# Mutating a minibinder against Akkermansia GDP-mannose pyrophosphatase

The target is GDP-mannose pyrophosphatase from Akkermansia.

Target sequence: MEQMEQTGETCHSLCRGKFLELLKEGRWEYVRRVNANGAVMIVAVTEDGELLLVEEYRVPLHALTIGLPAGISGDEGEESTLQSARRELEEETGYRADAWTYLFTGPSSPGLTTEMVSFYLAEGLHQISEGGGVAHENITVHRIPLPLVHGWLMDQTGQGKVVDPKIFMGLYFLSRSVNGVGLEE

Starting binder sequence: MRLSYKELYKLAEKYKKDIDKLEKYGLQALGIASELKGKDGEEDEEYKKVVRLFVDLIEEQKRKEKQ

Predicted structure:
């Protein structure tokens, strides 16, 4: 393994799986994805004001998890993060969207991994299939009216399901939708 | 105890200006509608209508609070 040459810092692999690699850089241990650039998440809202959420069993958590539609943004050199977001929305939920707005990009867990997540708003939704994911995925799609989402999520945790906190980031962006912010316009 | 859609309509009218109660009973209506999906055609639709009523009332109260 080739080490990076920098004064006072070296980076090397501690363990490499098929999809993830554990790195050590100086005294810090962290994870990168082997064949991906990052991830995307979609805040998708129907014309009736419903938020699309997905429910999926997550092996690391040993639990059903509620989250935004999401996926890995691959870098085969031919797919942008927006293209990944369009594909993941359709695959997981069965919806296509007429309008897409970039929201922001930030880390998923900056003390643990290099992963950055790009968030998009999707509007003008049309259902073209039942969704449910691909291959090994078994995804349940939920359509929850925005005024009821917060309470619904709390009820899900009361039932033992895990709620991805990034949903609340999506809700925050929607709540800041005033003239000049662009979400309601 | 599961509320009937008729009881939920009465609660929506009773609490039409109380966002917290509207959210509470709106969530109950939503849960019932989700359980009935595809199982009991006309009652399923009545619970969906009740959910929409609670949502509309919540949105109306939020608009009034901004004025």
């Amino acid at each position: 393994m080739e080490q990076m040459e920098q004064t006072g810092e070296t980076c090397h692999s501690l363990c490499r799986g098929k999809f993830l690699e554990l790195l050590k850089e100086g005294r810090w241990e962290y994870v990168r994805r082997v064949n991906a650039n990052g991830a995307v998440m979609i805040v998708a809202v129907t014309e009736d004001g419903e938020l699309l959420l997905v429910e999926e069993y997550r092996v690391p958590l040993h639990a059903l998890t509620i989250g935004l539609p999401a996926g890995i943004s691959g870098d085969e050199g031919e797919e942008s993060t927006l293209q990944s977001a369009r594909r993941e929305l359709e695959e997981e939920t069965g919806y296509r969207a007429d309008a897409w707005t970039y929201l922001f990009t930030g880390p998923s867990s900056p003390g643990l991994t290099t992963e950055m997540v790009s968030f998009y708003l999707a509007e003008g939704l049309h259902q073209i299939s039942e969704g449910g994911g691909v291959a090994h995925e078994n995804i349940t799609v939920h359509r929850i009216p925005l005024p009821l989402v917060h309470g619904w999520l709390m009820d899900q945790t009361g039932q033992g399901k895990v709620v991805d906190p990034k949903i609340f980031m999506g809700l925050y962006f929607l709540s800041r939708s005033v003239n000049g912010v662009g979400l309601e316009e | 105890m599961r509320l009937s859609y008729k009881e939920l309509y009465k609660l929506a009218e009773k609490y039409k200006k109380d966002i917290d109660k509207l959210e509470k009973y709106g969530l109950q209506a939503l849960g019932i509608a989700s359980e009935l999906k595809g199982k009991d055609g006309e009652e399923d639709e009545e619970y969906k209508k009740v959910v929409r009523l609670f949502v509309d009332l919540i949105e109306e109260q939020k608009r009034k609070e901004k004025q």

Every structure and binding effect described here is computed rather than measured.

## 1. L30D, I58M and E59W

The first mutant puts L30D, I58M and E59W into the starting binder and is predicted to bind far more weakly. Originally, binder L30 in helix 2 rests against target I144, P145 and L148, while I58 and E59 in helix 3 meet target P147. The mutant cannot be placed reliably on the target. A charged aspartate in that nonpolar patch is a plausible cause, though any of the mutations could contribute. The starting design remains the template, the best design so far.

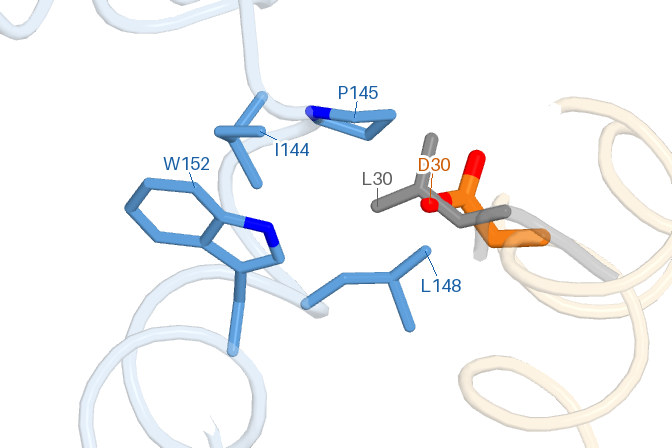
L30D near target I144, P145, L148 and W152, with the old side chain gray, the new one orange and target residues blue. In every panel, a dashed line is a polar contact in that particular model; the text follows the consensus of the predictions, so the two can differ.

## 2. E59T

E59T alone is predicted to be advantageous. The binder's glutamate lies against target P147, whereas threonine only grazes it. Less contact can be better: the gain may come from no longer holding a charge against a nonpolar ring. T59 enters the template.

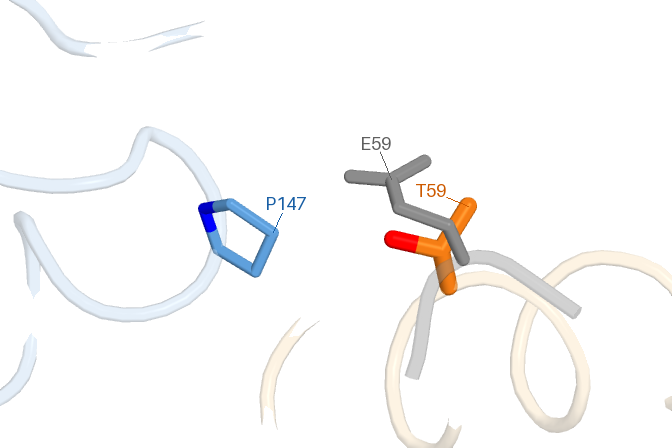
E59T beside target P147.

## 3. K48R

The calculation disfavors K48R, in binder helix 3. Neither lysine nor arginine holds a steady contact with the target here. Binder R52 gains a hydrogen bond to the backbone of target D48, so the contacts do not explain the decline. The template keeps K48.

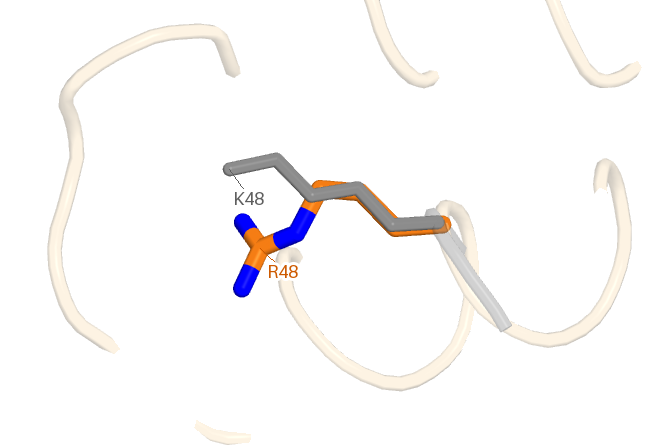
K48R, with no target residue near enough to draw.

## 4. L30F and I58V

Together, L30F and I58V are expected to reduce affinity. Binder F30 still meets target I144, P145 and L148, and V58 still meets target P147, but binder L27 loses target L148. The bulkier ring or the shorter valine may shift how the helices sit, a reminder to check beyond the mutated positions. Neither is kept.

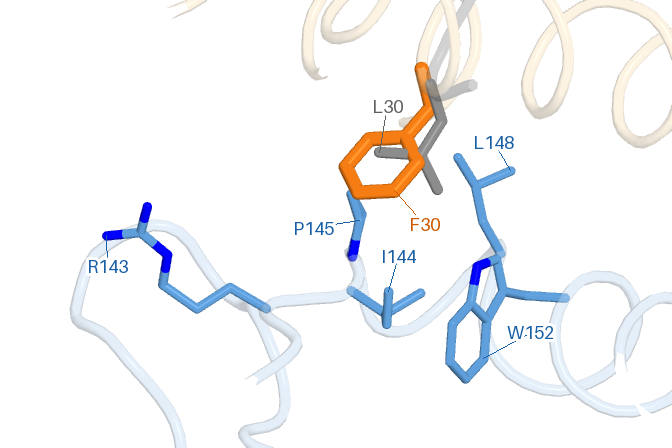
L30F among target I144, P145, L148 and W152.

## 5. E23L and L27Y

The mutant carrying E23L and L27Y, both in helix 2, is far inferior by the score. In the template, L27 nestles against target L148, G151 and W152, while E23 skims target P147 and L148. The mutant has no dependable bound structure. Tyrosine may be too large and polar for the helical surface around target G151, although its effect is not separated from that of E23L. The template stands.

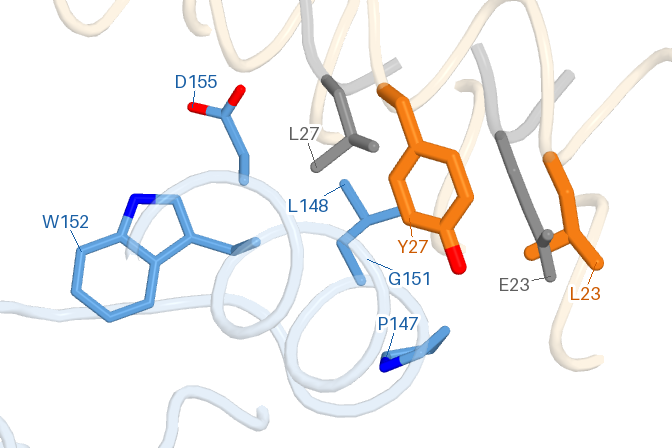
L27Y and E23L near target P147, L148, G151 and W152.

## 6. K48R, R52M and V55A

With K48R, R52M and V55A in helix 3, the binder is predicted to bind more tightly. Position 52 trades a salt bridge with target D48 for methionine packing across target D48, E50 and P145. Binder R48 now forms a salt bridge with target E50 and a hydrogen bond to the backbone of target R143, despite that residue's nearby positive charge. The smaller A55 keeps target P145 and P147 but gives up L148. Elsewhere, binder V51 gains target P145, while binder L30 loses target P145 and L148.

Since K48R alone is disfavored, the neighboring mutations may be what lets arginine reach its partners. All three join the template.

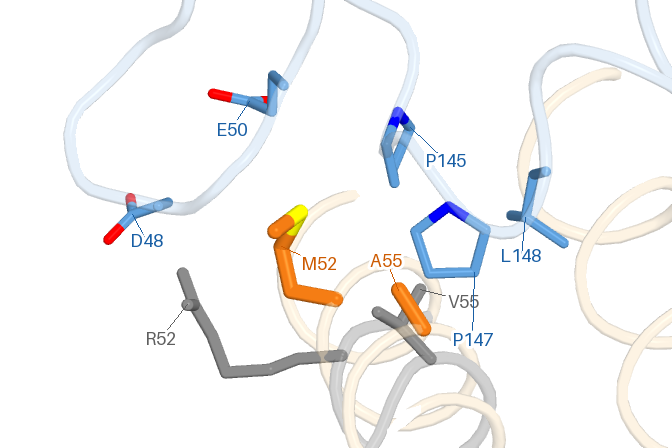
V55A and R52M with target D48, E50, P145, P147 and L148.

## 7. R48M, M52R and I58V

Combining R48M, M52R and I58V is predicted to be severely damaging. Binder M48 only brushes target E50, without arginine's salt bridge or hydrogen bond. R52 regains its salt bridge with target D48, which apparently cannot compensate. V58 stays on target P147, but binder L27 and L30 lose target L148 and W152, respectively. The mutant is set aside.

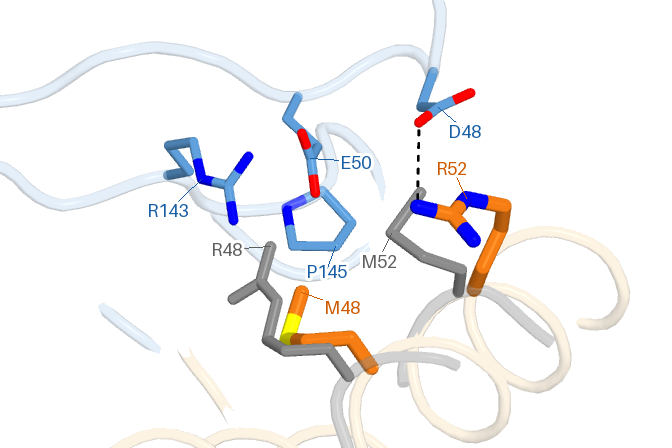
M52R and R48M with target D48, E50, R143 and P145.

## 8. M52R and T59E

M52R and T59E restore two starting residues and are strongly disfavored by the calculation. Methionine's broad packing gives way to an arginine hydrogen bond with the backbone of target D48, and binder E59 again presses against target P147. Glutamate is already the poorer choice at 59 in mutant 2, and the lost packing probably adds to the cost. The template retains M52 and T59.

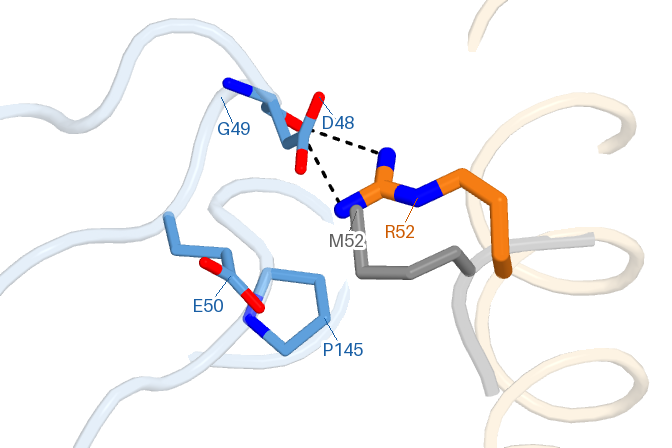
M52R beside target D48, G49, E50 and P145.

## 9. E45K and V51T

The helix 3 pair E45K and V51T is expected to enhance affinity. Binder position 45 has no lasting target contact in either form. V51 sits against target P145, whereas T51 lightly touches P145 and L148. Meanwhile, binder L30 recovers target P145, and R48 adds packing against target R143. A small resettling of the interface could explain the gain, but neither mutation is tested alone. Both carry forward.

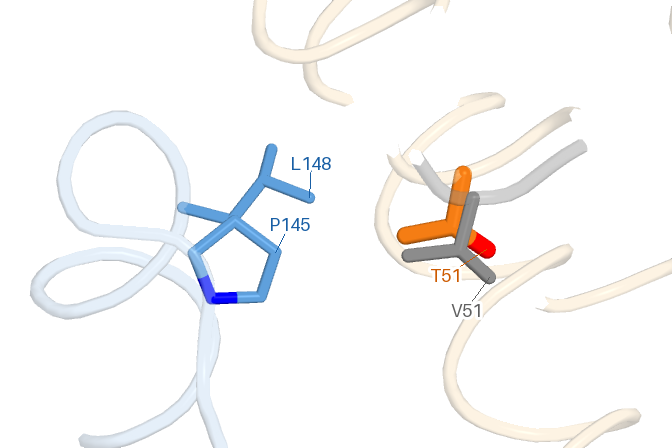
V51T near target P145 and L148.

## 10. G26I and A55D

A binder with G26I and A55D is predicted to bind much more weakly. In the template, G26 in helix 2 just reaches target L148, and A55 fits against target P145 and P147. No convincing complex emerges for the mutant. Isoleucine may crowd a space that suits glycine, and aspartate would probably shed water beside prolines that cannot donate a hydrogen bond. Both are dropped.

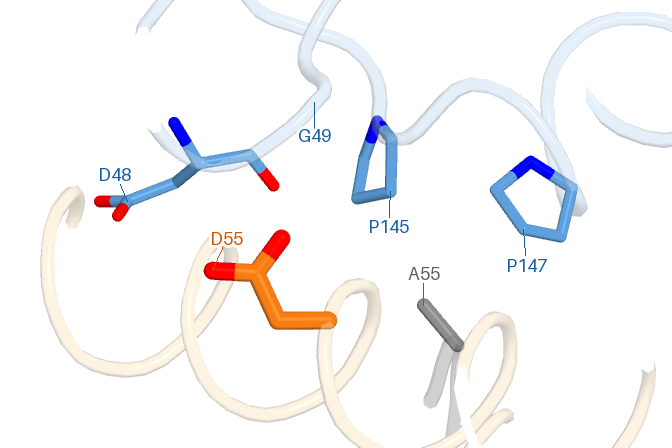
A55D laid onto the earlier design's pose, near target D48, G49, P145 and P147.

## 11. E23D and L30V

E23D with L30V is expected to reduce affinity sharply. Binder position 23 stays marginal, near target L148 and now P147. L30 spans target I144, P145 and W152, but the shorter valine reaches only I144, and binder R48 loses its packing against target R143. Binder K37 gains a hydrogen bond to the backbone of target V141, and T51 settles onto target P145, yet these seem insufficient to offset the losses. The template is unchanged.

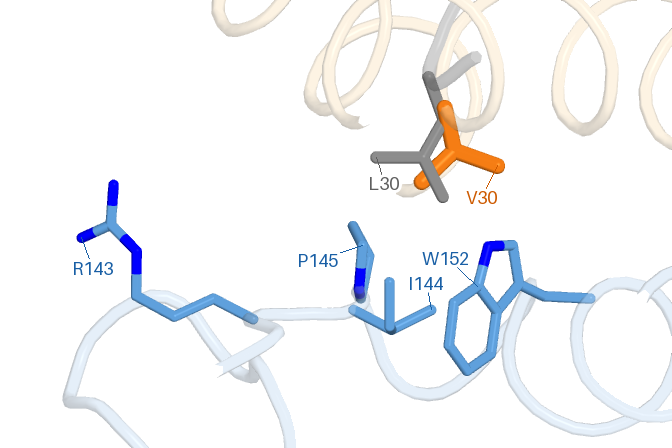
L30V facing target R143, I144, P145 and W152.

## 12. R48N, R63K and K66G

By the score, the combination of R48N, R63K and K66G is greatly inferior. Asparagine, short and neutral, loses all of arginine's interactions with target E50 and R143. Binder R63 in helix 3 and K66 in the following loop give up only faint contacts with target E185 and N179, respectively, making position 48 the likeliest cause. None is adopted.

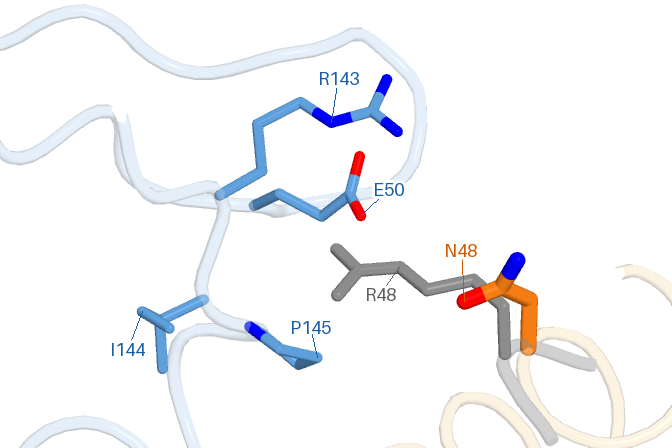
R48N with target E50, R143, I144 and P145.

## 13. S34D, E43Q and D44Y

The calculation favors S34D, E43Q and D44Y together. None of the original binder residues contacts the target steadily. Now D34 in helix 2 grazes target W152 and Y44 in helix 3 grazes target R143, while Q43 remains uninvolved. Binder L30 and R48 even lose packing against target P145 and R143, respectively, so the contacts offer no clear explanation. This mutant becomes the template.

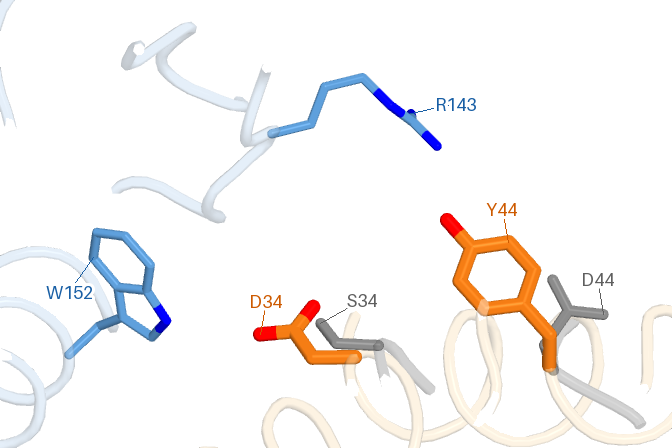
D44Y and S34D near target R143 and W152.

## 14. L30R, Y44R and K66Q

Introducing L30R, Y44R and K66Q is predicted to be highly damaging. Binder position 30 exchanges nonpolar contact with target I144 and W152 for a hydrogen bond to the backbone of target R143, while binder R48 loses its own bond to that backbone. R44 finds no steady partner, and Q66 merely skims target E184. The lost packing and extra positive charge near target R143 may both hurt. The template stays as it is.

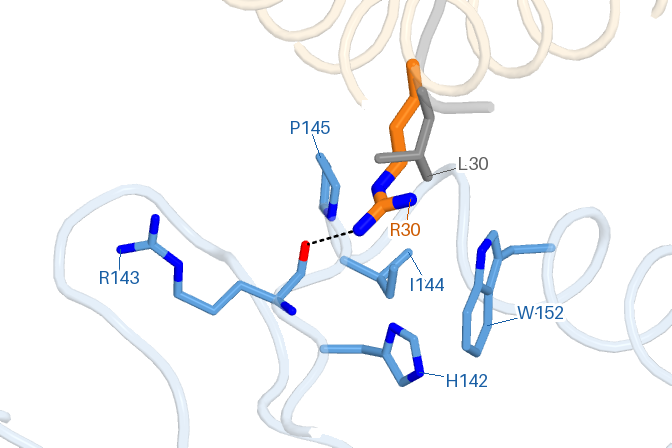
L30R among target R143, I144, P145 and W152.

## 15. L30Y, M52H and K66Y

The mutant with L30Y, M52H and K66Y is predicted to bind more weakly. Binder Y30 keeps target I144 and W152, adds P145 and R143, and hydrogen-bonds to the R143 backbone. H52 retains methionine's partners and adds a hydrogen bond to target E50. Binder T51 gains packing against target P145, while Y66 makes no steady contact. The richer contacts do not account for the outcome, though burying polar groups may cost more than the new bonds repay. These mutations are not kept.

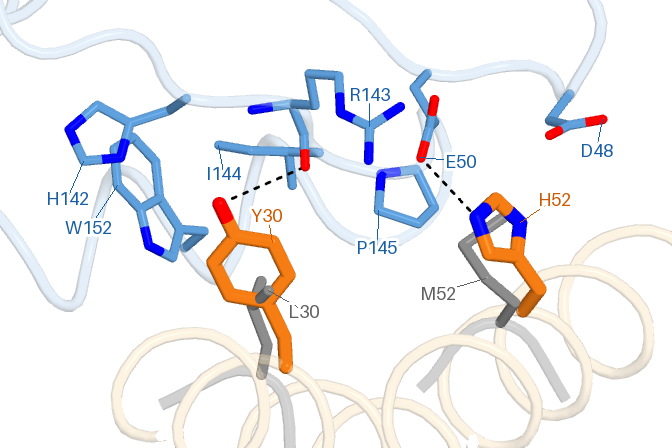
L30Y and M52H with target D48, E50, R143, I144, P145 and W152.

## 16. L27F

On its own, L27F is expected to reduce affinity greatly. Phenylalanine keeps target G151 and W152 but swaps L148 for D155, and binder A55 loses target P145. The rigid ring probably fits this surface poorly and displaces the binder, which would also agree with the tyrosine result in mutant 5. The template keeps L27.

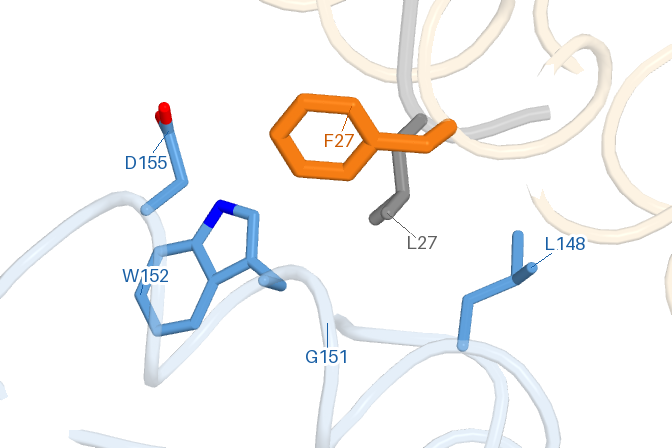
L27F against target L148, G151, W152 and D155.

## What this target wants from a binder

The best design is mutant 13, predicted to bind far more tightly than the start and modelled with a confident interface. It carries S34D, E43Q, D44Y, E45K, K48R, V51T, R52M, V55A and E59T.

Final binder sequence: MRLSYKELYKLAEKYKKDIDKLEKYGLQALGIADELKGKDGEQYKEYRKVTMLFADLITEQKRKEKQ

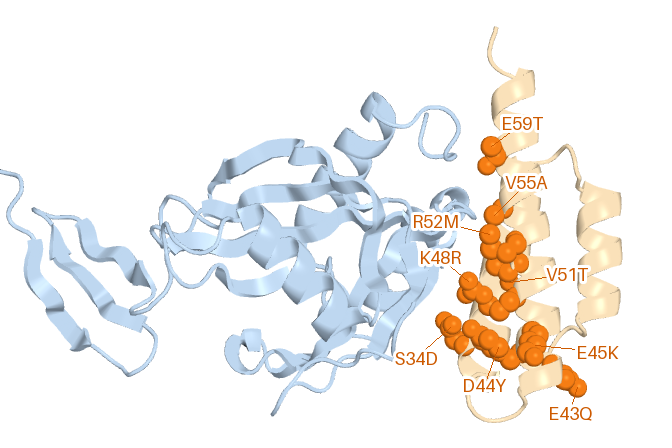
The whole final complex, with the target pale blue, the binder pale orange and side chains that differ from the start as orange spheres.

On binder helix 2, the predictions favor leucine at 27, against target L148, G151 and W152, and at 30, against target I144 and W152. Aromatic rings are disfavored at 27. Mutants with shorter, aromatic or charged residues at 30 all fare worse, although each carries other mutations too.

On helix 3, they favor a combination: arginine at 48 reaching target E50 and the R143 backbone, methionine at 52 lying across target D48, E50 and P145, and a small nonpolar alanine at 55 against target P145 and P147. Arginine at 48 is disfavored when introduced without those companions. Isoleucine at 58 covers target P147, and threonine is preferred to glutamate at 59.

Overall, the predictions favor well-fitting aliphatic side chains on the target's nonpolar patch, with a salt bridge at its edge. They argue against putting charge on that patch or adding bulk merely to make more contacts.